The target is a putative transcriptional regulator from Bacillales, or possibly one domain of it. Its binding site combines short stretches of helix with the neighboring loops, and the binder is a nanobody of 121 residues.

Target sequence: MIVIKLKETMKAQGYNIGTLAEAAGMHRNGISKILRGVNSGIEYETLERLCKALSCKVGDIIEYVEEDSAE

Starting nanobody: QVQLVESGGALVQPGGSLRLSCAASGFTDSDAQMRWYRQAPGKEREWVAGIMLRDGVISYEDSVKGRFTISRDDARNTVYLQMNSLKPEDTAVYYCAKVVRSYYGPPPFYWGQGTQVTVSS

Numbering runs sequentially along each chain, with no antibody scheme. Every structure and binding outcome here is computed, and none has been measured.

At the start, the binder's CDR1 residues Q33 and R35 supply hydrogen bonds to target Q13, Y15, K52, A53 and S55. Framework residues Y37, W47 and E61 lie along target Q13, G14, Y15 and T19. Binder K65 forms a salt bridge with target E22, which also has the like-charged binder D62 nearby. From CDR3, P107 rests on target S55 and F109 on target Q13. Each variant is made from, and compared with, the best design so far, called the incumbent.

Once P107S is introduced, the binder is predicted to hold the target more loosely. The CDR3 proline sits against target S55, whereas the serine variant cannot be placed reliably. Proline restricts its own backbone, so serine may cost both a packing surface and the shape of the loop. The starting design stays.

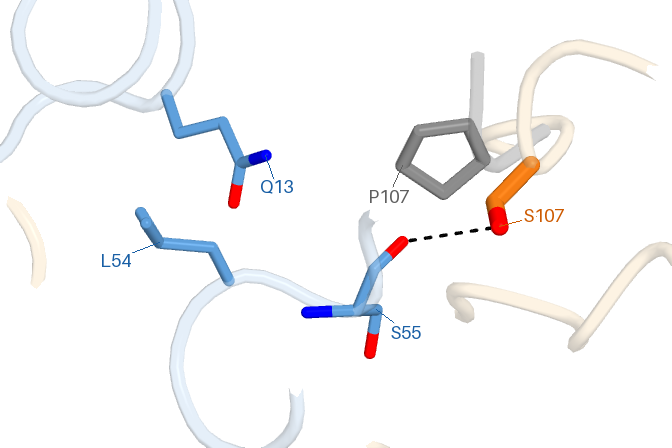
P107S near target Q13, L54 and S55, with the old side chain in gray, the new one in orange and target residues in blue. Only one of the repeated predictions is pictured each time, with dashes for its possible hydrogen bonds; only those that persist from model to model count as bonds in the text.

Owing to F109E, the modelled complex weakens, and the mutation is dropped. The phenylalanine ring in CDR3 covers target Q13; with glutamate, no dependable binding arrangement emerges. A carboxylate is costly to remove from water and is probably a poor substitute for that nonpolar surface.

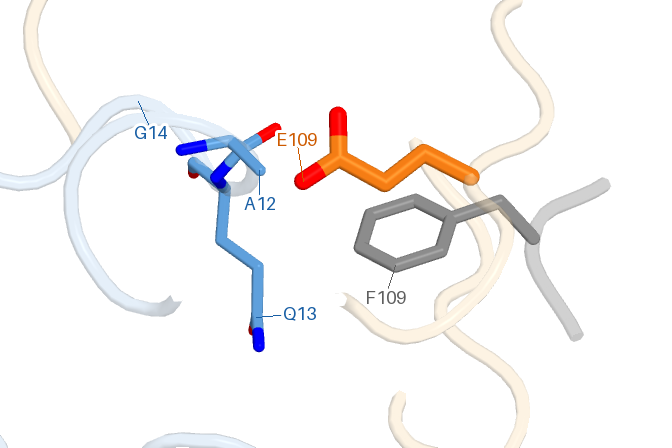
F109E beside target A12, Q13 and G14.

Carrying S59K, the binder forms a stronger predicted interaction than the incumbent does. This CDR2 serine only grazes target E22 and A23, while lysine packs against A23. Its longer hydrocarbon stem plausibly spans a gap. The positive charge might also suit E22, although no salt bridge from K59 appears. This variant becomes the incumbent.

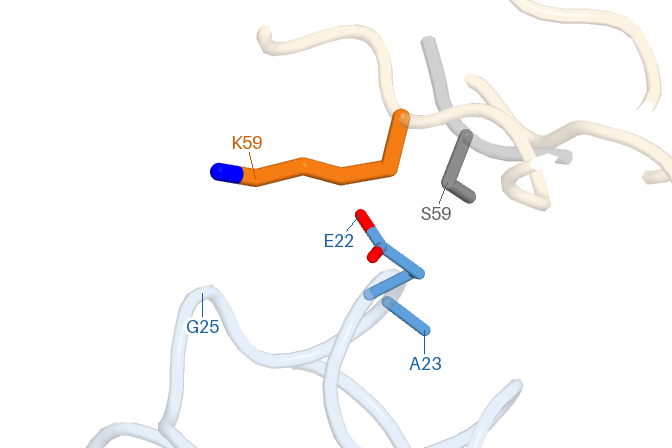
S59K beside target E22, A23 and G25.

The CDR3 combination V99M, S102A, Y104N and F109H is predicted to be highly detrimental to binding. In the incumbent, V99 and S102 brush target S55 and K57 respectively, Y104 has no consistent partner, and F109 lies on target Q13. The variant finds no trustworthy fit and is discarded. A more polar ring at 109 could contribute, but the four effects cannot be separated.

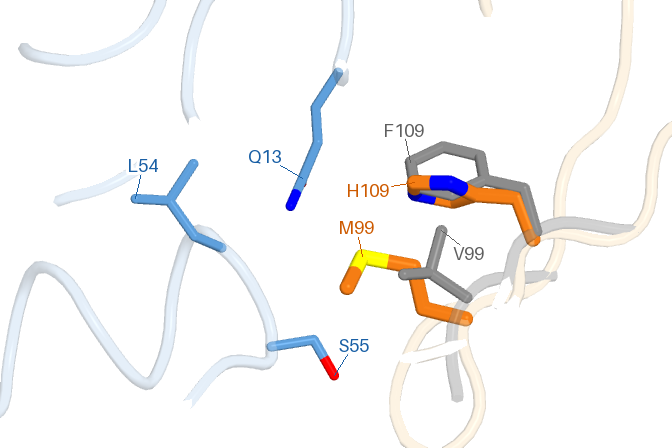
V99M and F109H, overlaid on the earlier design's pose, with target Q13, L54 and S55.

Set Q33N against the incumbent, and the variant is computed to bind far more weakly. The CDR1 glutamine hydrogen-bonds to the backbone of target K52, and with asparagine the binder's placement becomes uncertain. Asparagine offers the same amide on a chain one methylene shorter, which suggests that reach matters here. Q33 is retained.

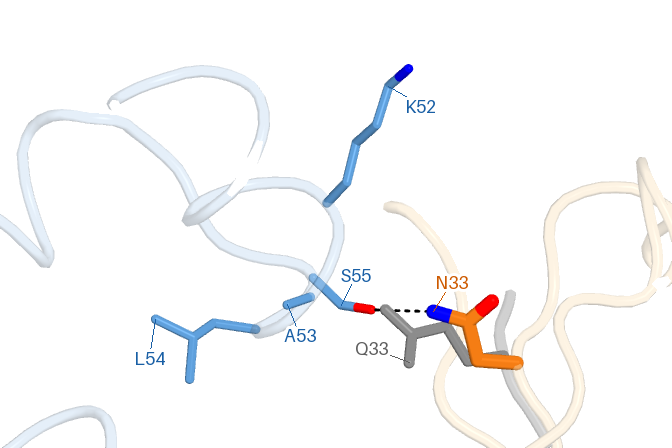
Q33N with target K52, A53, L54 and S55.

The P107Q variant's affinity is estimated to be far lower than the incumbent's. Proline's contact with target S55 gives way to an unresolved interface, so P107 stays. Both a small and a longer polar replacement have now fared poorly, pointing to the ring's shape or rigidity as the useful property.

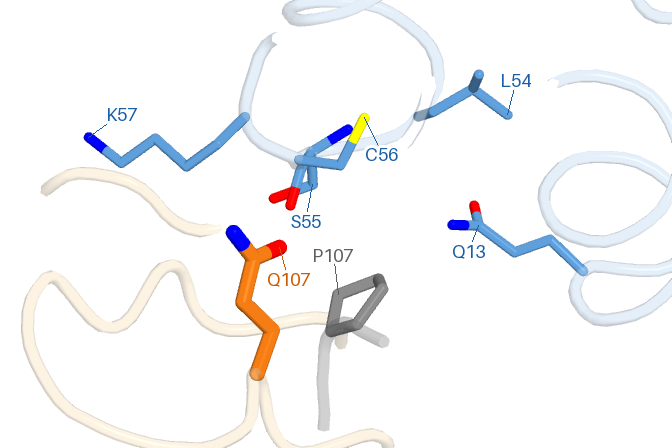
P107Q, overlaid on the earlier design's pose, with target Q13 and L54 through K57.

Once M52I, R101Y, P106V and F109T are made together, the binder is expected to bind much more loosely. Beforehand, M52 in CDR2 leans on target K52. In CDR3, R101 sits near the like charge of target K57, P106 has no steady contact, and F109 covers target Q13. The variant has no reliable orientation and is set aside; any relief of charge repulsion is apparently outweighed.

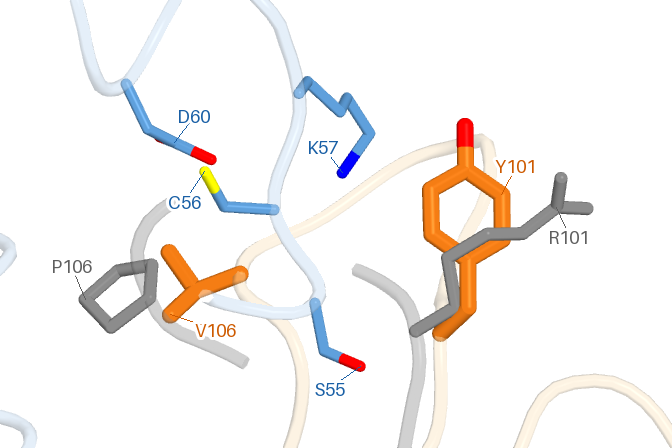
R101Y and P106V with target S55, C56, K57 and D60.

Owing to Y103E, the predicted complex strengthens. Tyrosine and glutamate at this CDR3 position both merely skim target K57, so the contacts do not explain the gain. Attraction between glutamate and lysine is a reasonable guess, since opposite charges interact without close packing. E103 joins K59 in the incumbent.

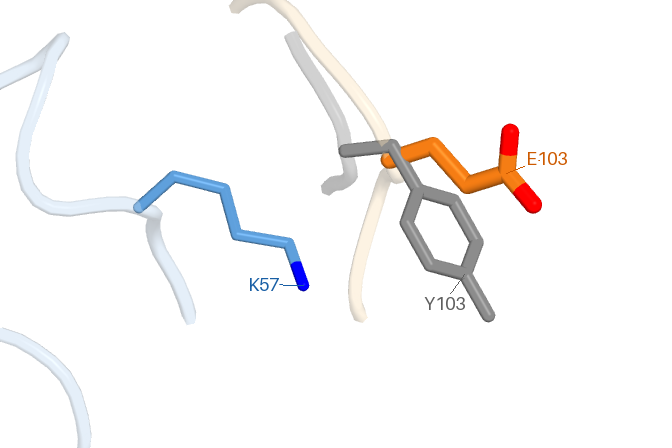
Y103E beside target K57.

Carrying K59S, the binder forms a weaker modelled interaction than the incumbent does. The reversion trades packing against target A23 for serine's glancing contact with E22 and A23. Lysine is thus preferred in two backgrounds, consistent with a need for its length, and it remains.

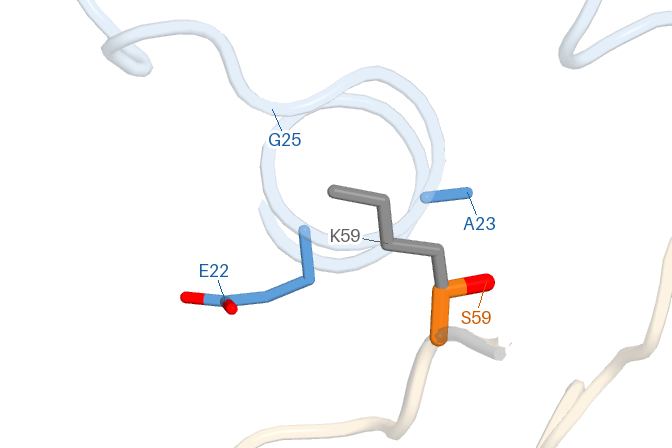
K59S beside target E22, A23 and G25.

Together, R35K, V99A, E103Y and P107L are predicted to be very harmful to binding. Binder R35 normally hydrogen-bonds to target Q13, Y15 and the A53 backbone while resting against Y15. V99 and P107 meet target S55, the former only lightly, and E103 skims target K57. No convincing complex emerges, and the incumbent stands. Lysine lacks arginine's flat array of hydrogen-bond donors, but this variant also removes the proline and undoes Y103E, so several causes are plausible.

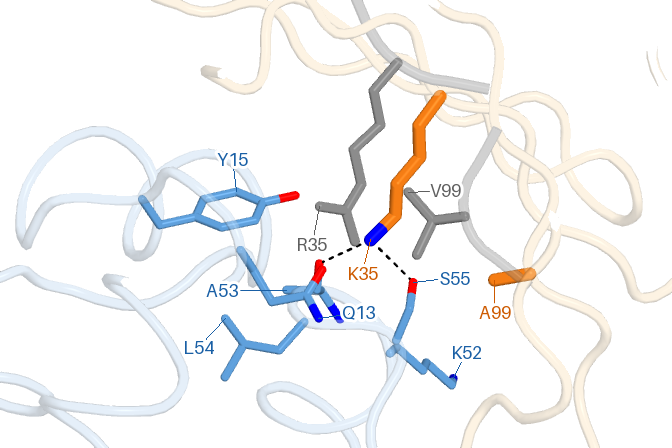
R35K and V99A with target Q13, Y15 and K52 through S55.

Compare the Q33N, M52D, P106H and P107W variant with the incumbent: its computed binding is far weaker. The original residues respectively bond to the target backbone at K52 and A53, lean on K52, graze D60 and rest on S55. Their replacements cannot be located with confidence, and none is kept. Q33N was already damaging alone, so this result says little about the other three.

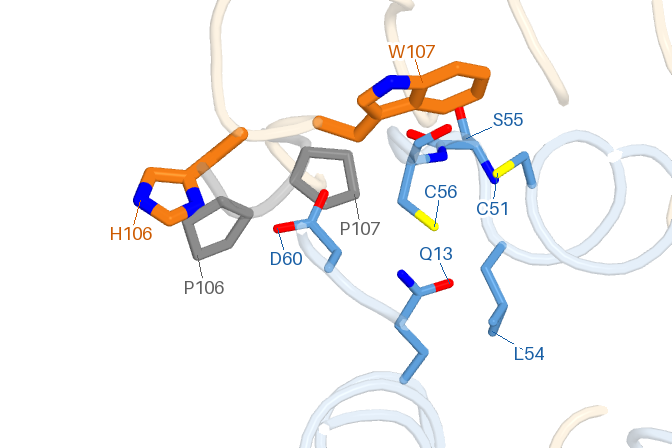
P107W and P106H, overlaid on the earlier design's pose, with target residues including S55, C56 and D60.

The S30R variant's affinity is estimated to be close to the incumbent's. Neither serine nor arginine at this CDR1 position makes lasting contact with the target, which probably explains why a large change in size and charge matters so little. The incumbent is unchanged.

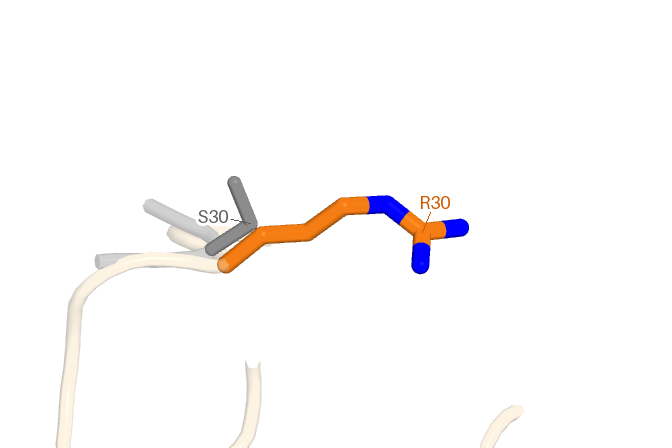
S30R, with no target residue close enough to be drawn.

Once T28I, S30R, I58R and F109L are combined, the binder is predicted to bind more tightly, and all four are carried forward. Positions 28 and 30 in CDR1 and 58 in CDR2 have no steady target contact before or after. Leucine takes over phenylalanine's packing against target Q13. Elsewhere, binder Q33 gains a hydrogen bond to target S55, Y37 settles against target G14, and W47 gains a hydrogen bond to target Y15. The interface may have seated itself a little differently, but no single mutation can take the credit.

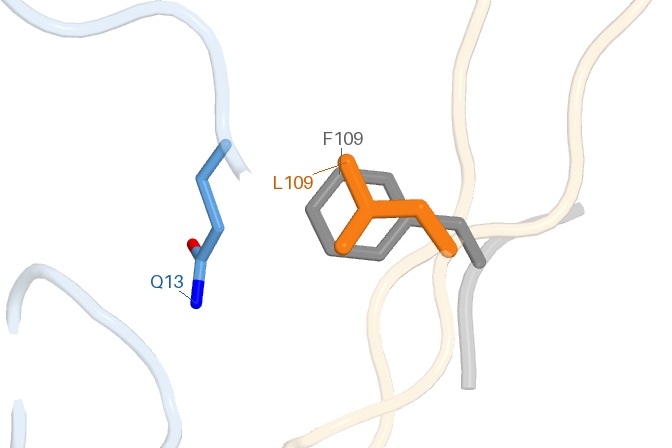
F109L beside target Q13.

Owing to S102D and P108I, both in CDR3, the modelled complex strengthens, giving a new incumbent. Where S102 only brushed target K57, D102 makes a backbone-mediated hydrogen bond with it, and binder G105 gains one too. Position 108 remains without a steady partner. Packing of binder E61 on target T19, and of binder V99 on target S55, is lost. The pair may reshape the loop around K57, perhaps helped by the added negative charge.

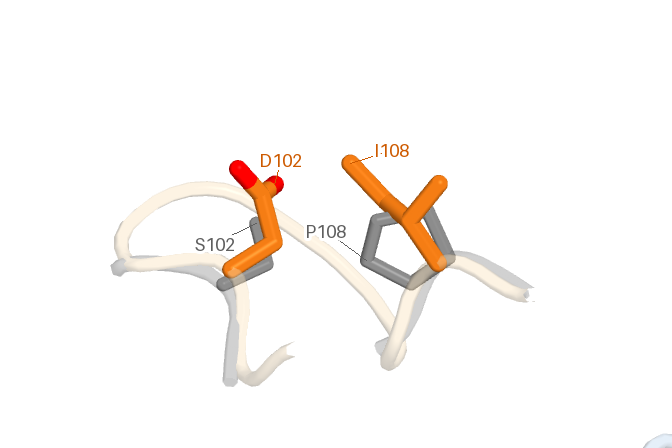
S102D and P108I, with no target residue close enough to be drawn.

Carrying V99P, the binder forms a far weaker predicted interaction than the incumbent does. Valine lightly touches target Q13, L54 and S55, and proline actually packs more closely on S55. However, the backbone hydrogen bond between binder W47 and target G14 disappears, as do the bonds from D102 and G105 to target K57. Proline probably distorts the base of CDR3, buying a local contact at the expense of more distant ones. V99 stays.

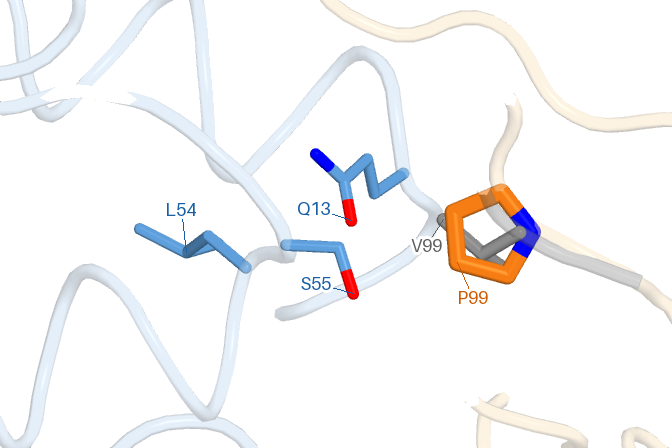
V99P with target Q13, L54 and S55.

L109F is expected to be about neutral for binding, so the incumbent keeps leucine. Both side chains lie against target Q13, suggesting that nonpolar bulk suffices without an aromatic ring. This also makes F109L alone an unlikely explanation for the earlier four-mutation gain.

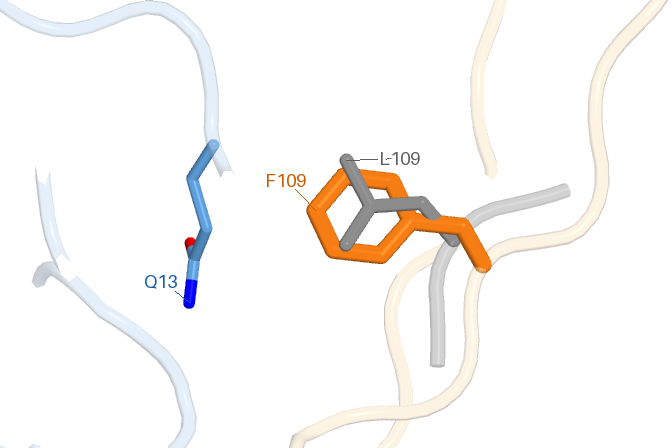
L109F beside target Q13.

Weigh V99I with G105D against the incumbent, and the variant is computed to bind far more weakly. V99's light contacts and G105's backbone bond to target K57 give way to a complex with no dependable geometry. Isoleucine may crowd the base of the loop, or aspartate may disfavor a backbone conformation that glycine allows. The pair cannot distinguish these explanations, and both mutations are dropped.

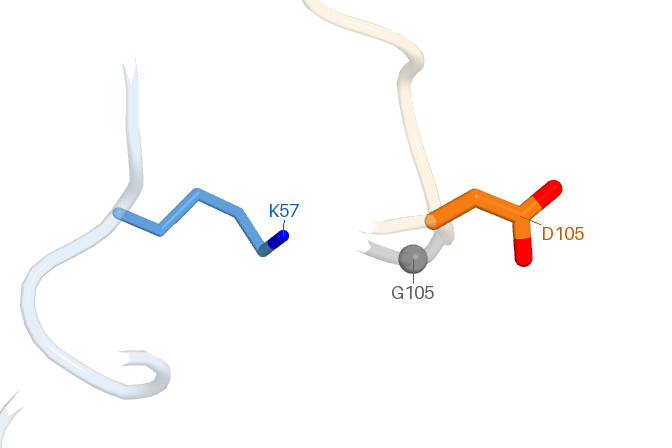
G105D, overlaid on the earlier design's pose, with target K57.

With R35G and E103G, affinity is estimated to be far lower than the incumbent's. Glycine removes both the arginine that links target Q13, Y15 and A53 and the glutamate near target K57, leaving no credible placement. Arginine's richer contacts make its loss the likelier cause, though that is an inference. Neither mutation is kept.

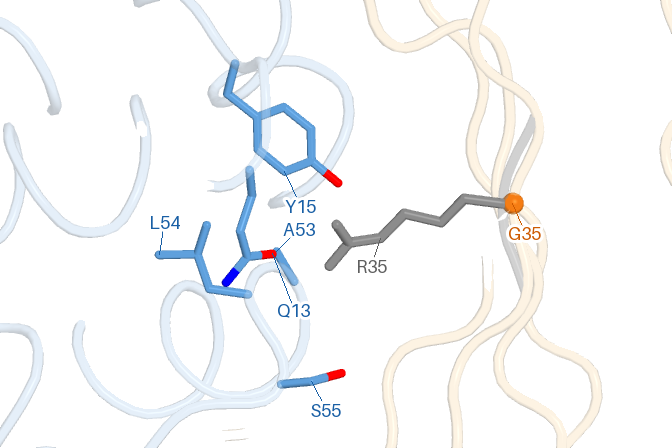
R35G with target Q13, Y15, A53, L54 and S55.

The best design overall therefore carries T28I, S30R, I58R, S59K, S102D, Y103E, P108I and F109L. It is predicted to bind far better than the starting nanobody, with moderate confidence in the modelled interface.

Final sequence: QVQLVESGGALVQPGGSLRLSCAASGFIDRDAQMRWYRQAPGKEREWVAGIMLRDGVRKYEDSVKGRFTISRDDARNTVYLQMNSLKPEDTAVYYCAKVVRDEYGPPILYWGQGTQVTVSS

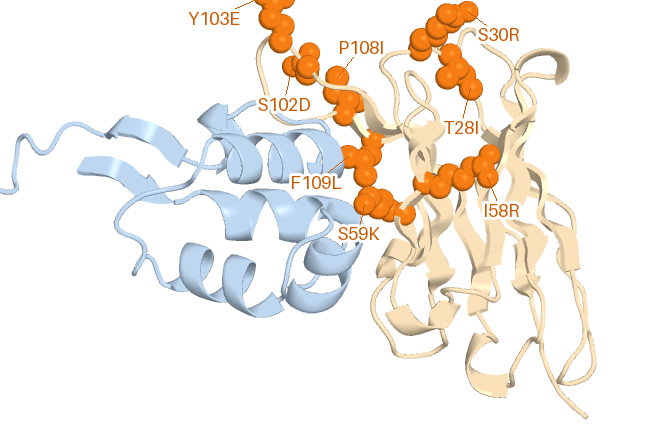
The whole final complex, with the target in pale blue, the binder in pale orange and side chains that differ from the start as orange spheres.

For this target, the predictions favor a binder with a polar core: a glutamine at 33 long enough to reach target K52, A53 and S55, and an arginine at 35 joining target Q13, Y15 and A53, although R35 was never changed alone. Framework Y37, W47 and K65 support the interface from target Q13 to A23, on the evidence of contacts only. Around this core, the models prefer lysine at binder 59 against target A23, proline at 107 against target S55 and C56, and leucine or phenylalanine at 109 over target Q13.

Near target K57, they favor an acidic CDR3 segment, with glutamate at 103, aspartate at 102 (introduced together with I108) and glycine at 105 offering its backbone. They argue against shortening binder residue 33 or 59, putting a polar side chain in place of P107, placing an acid at 109, or introducing proline at 99.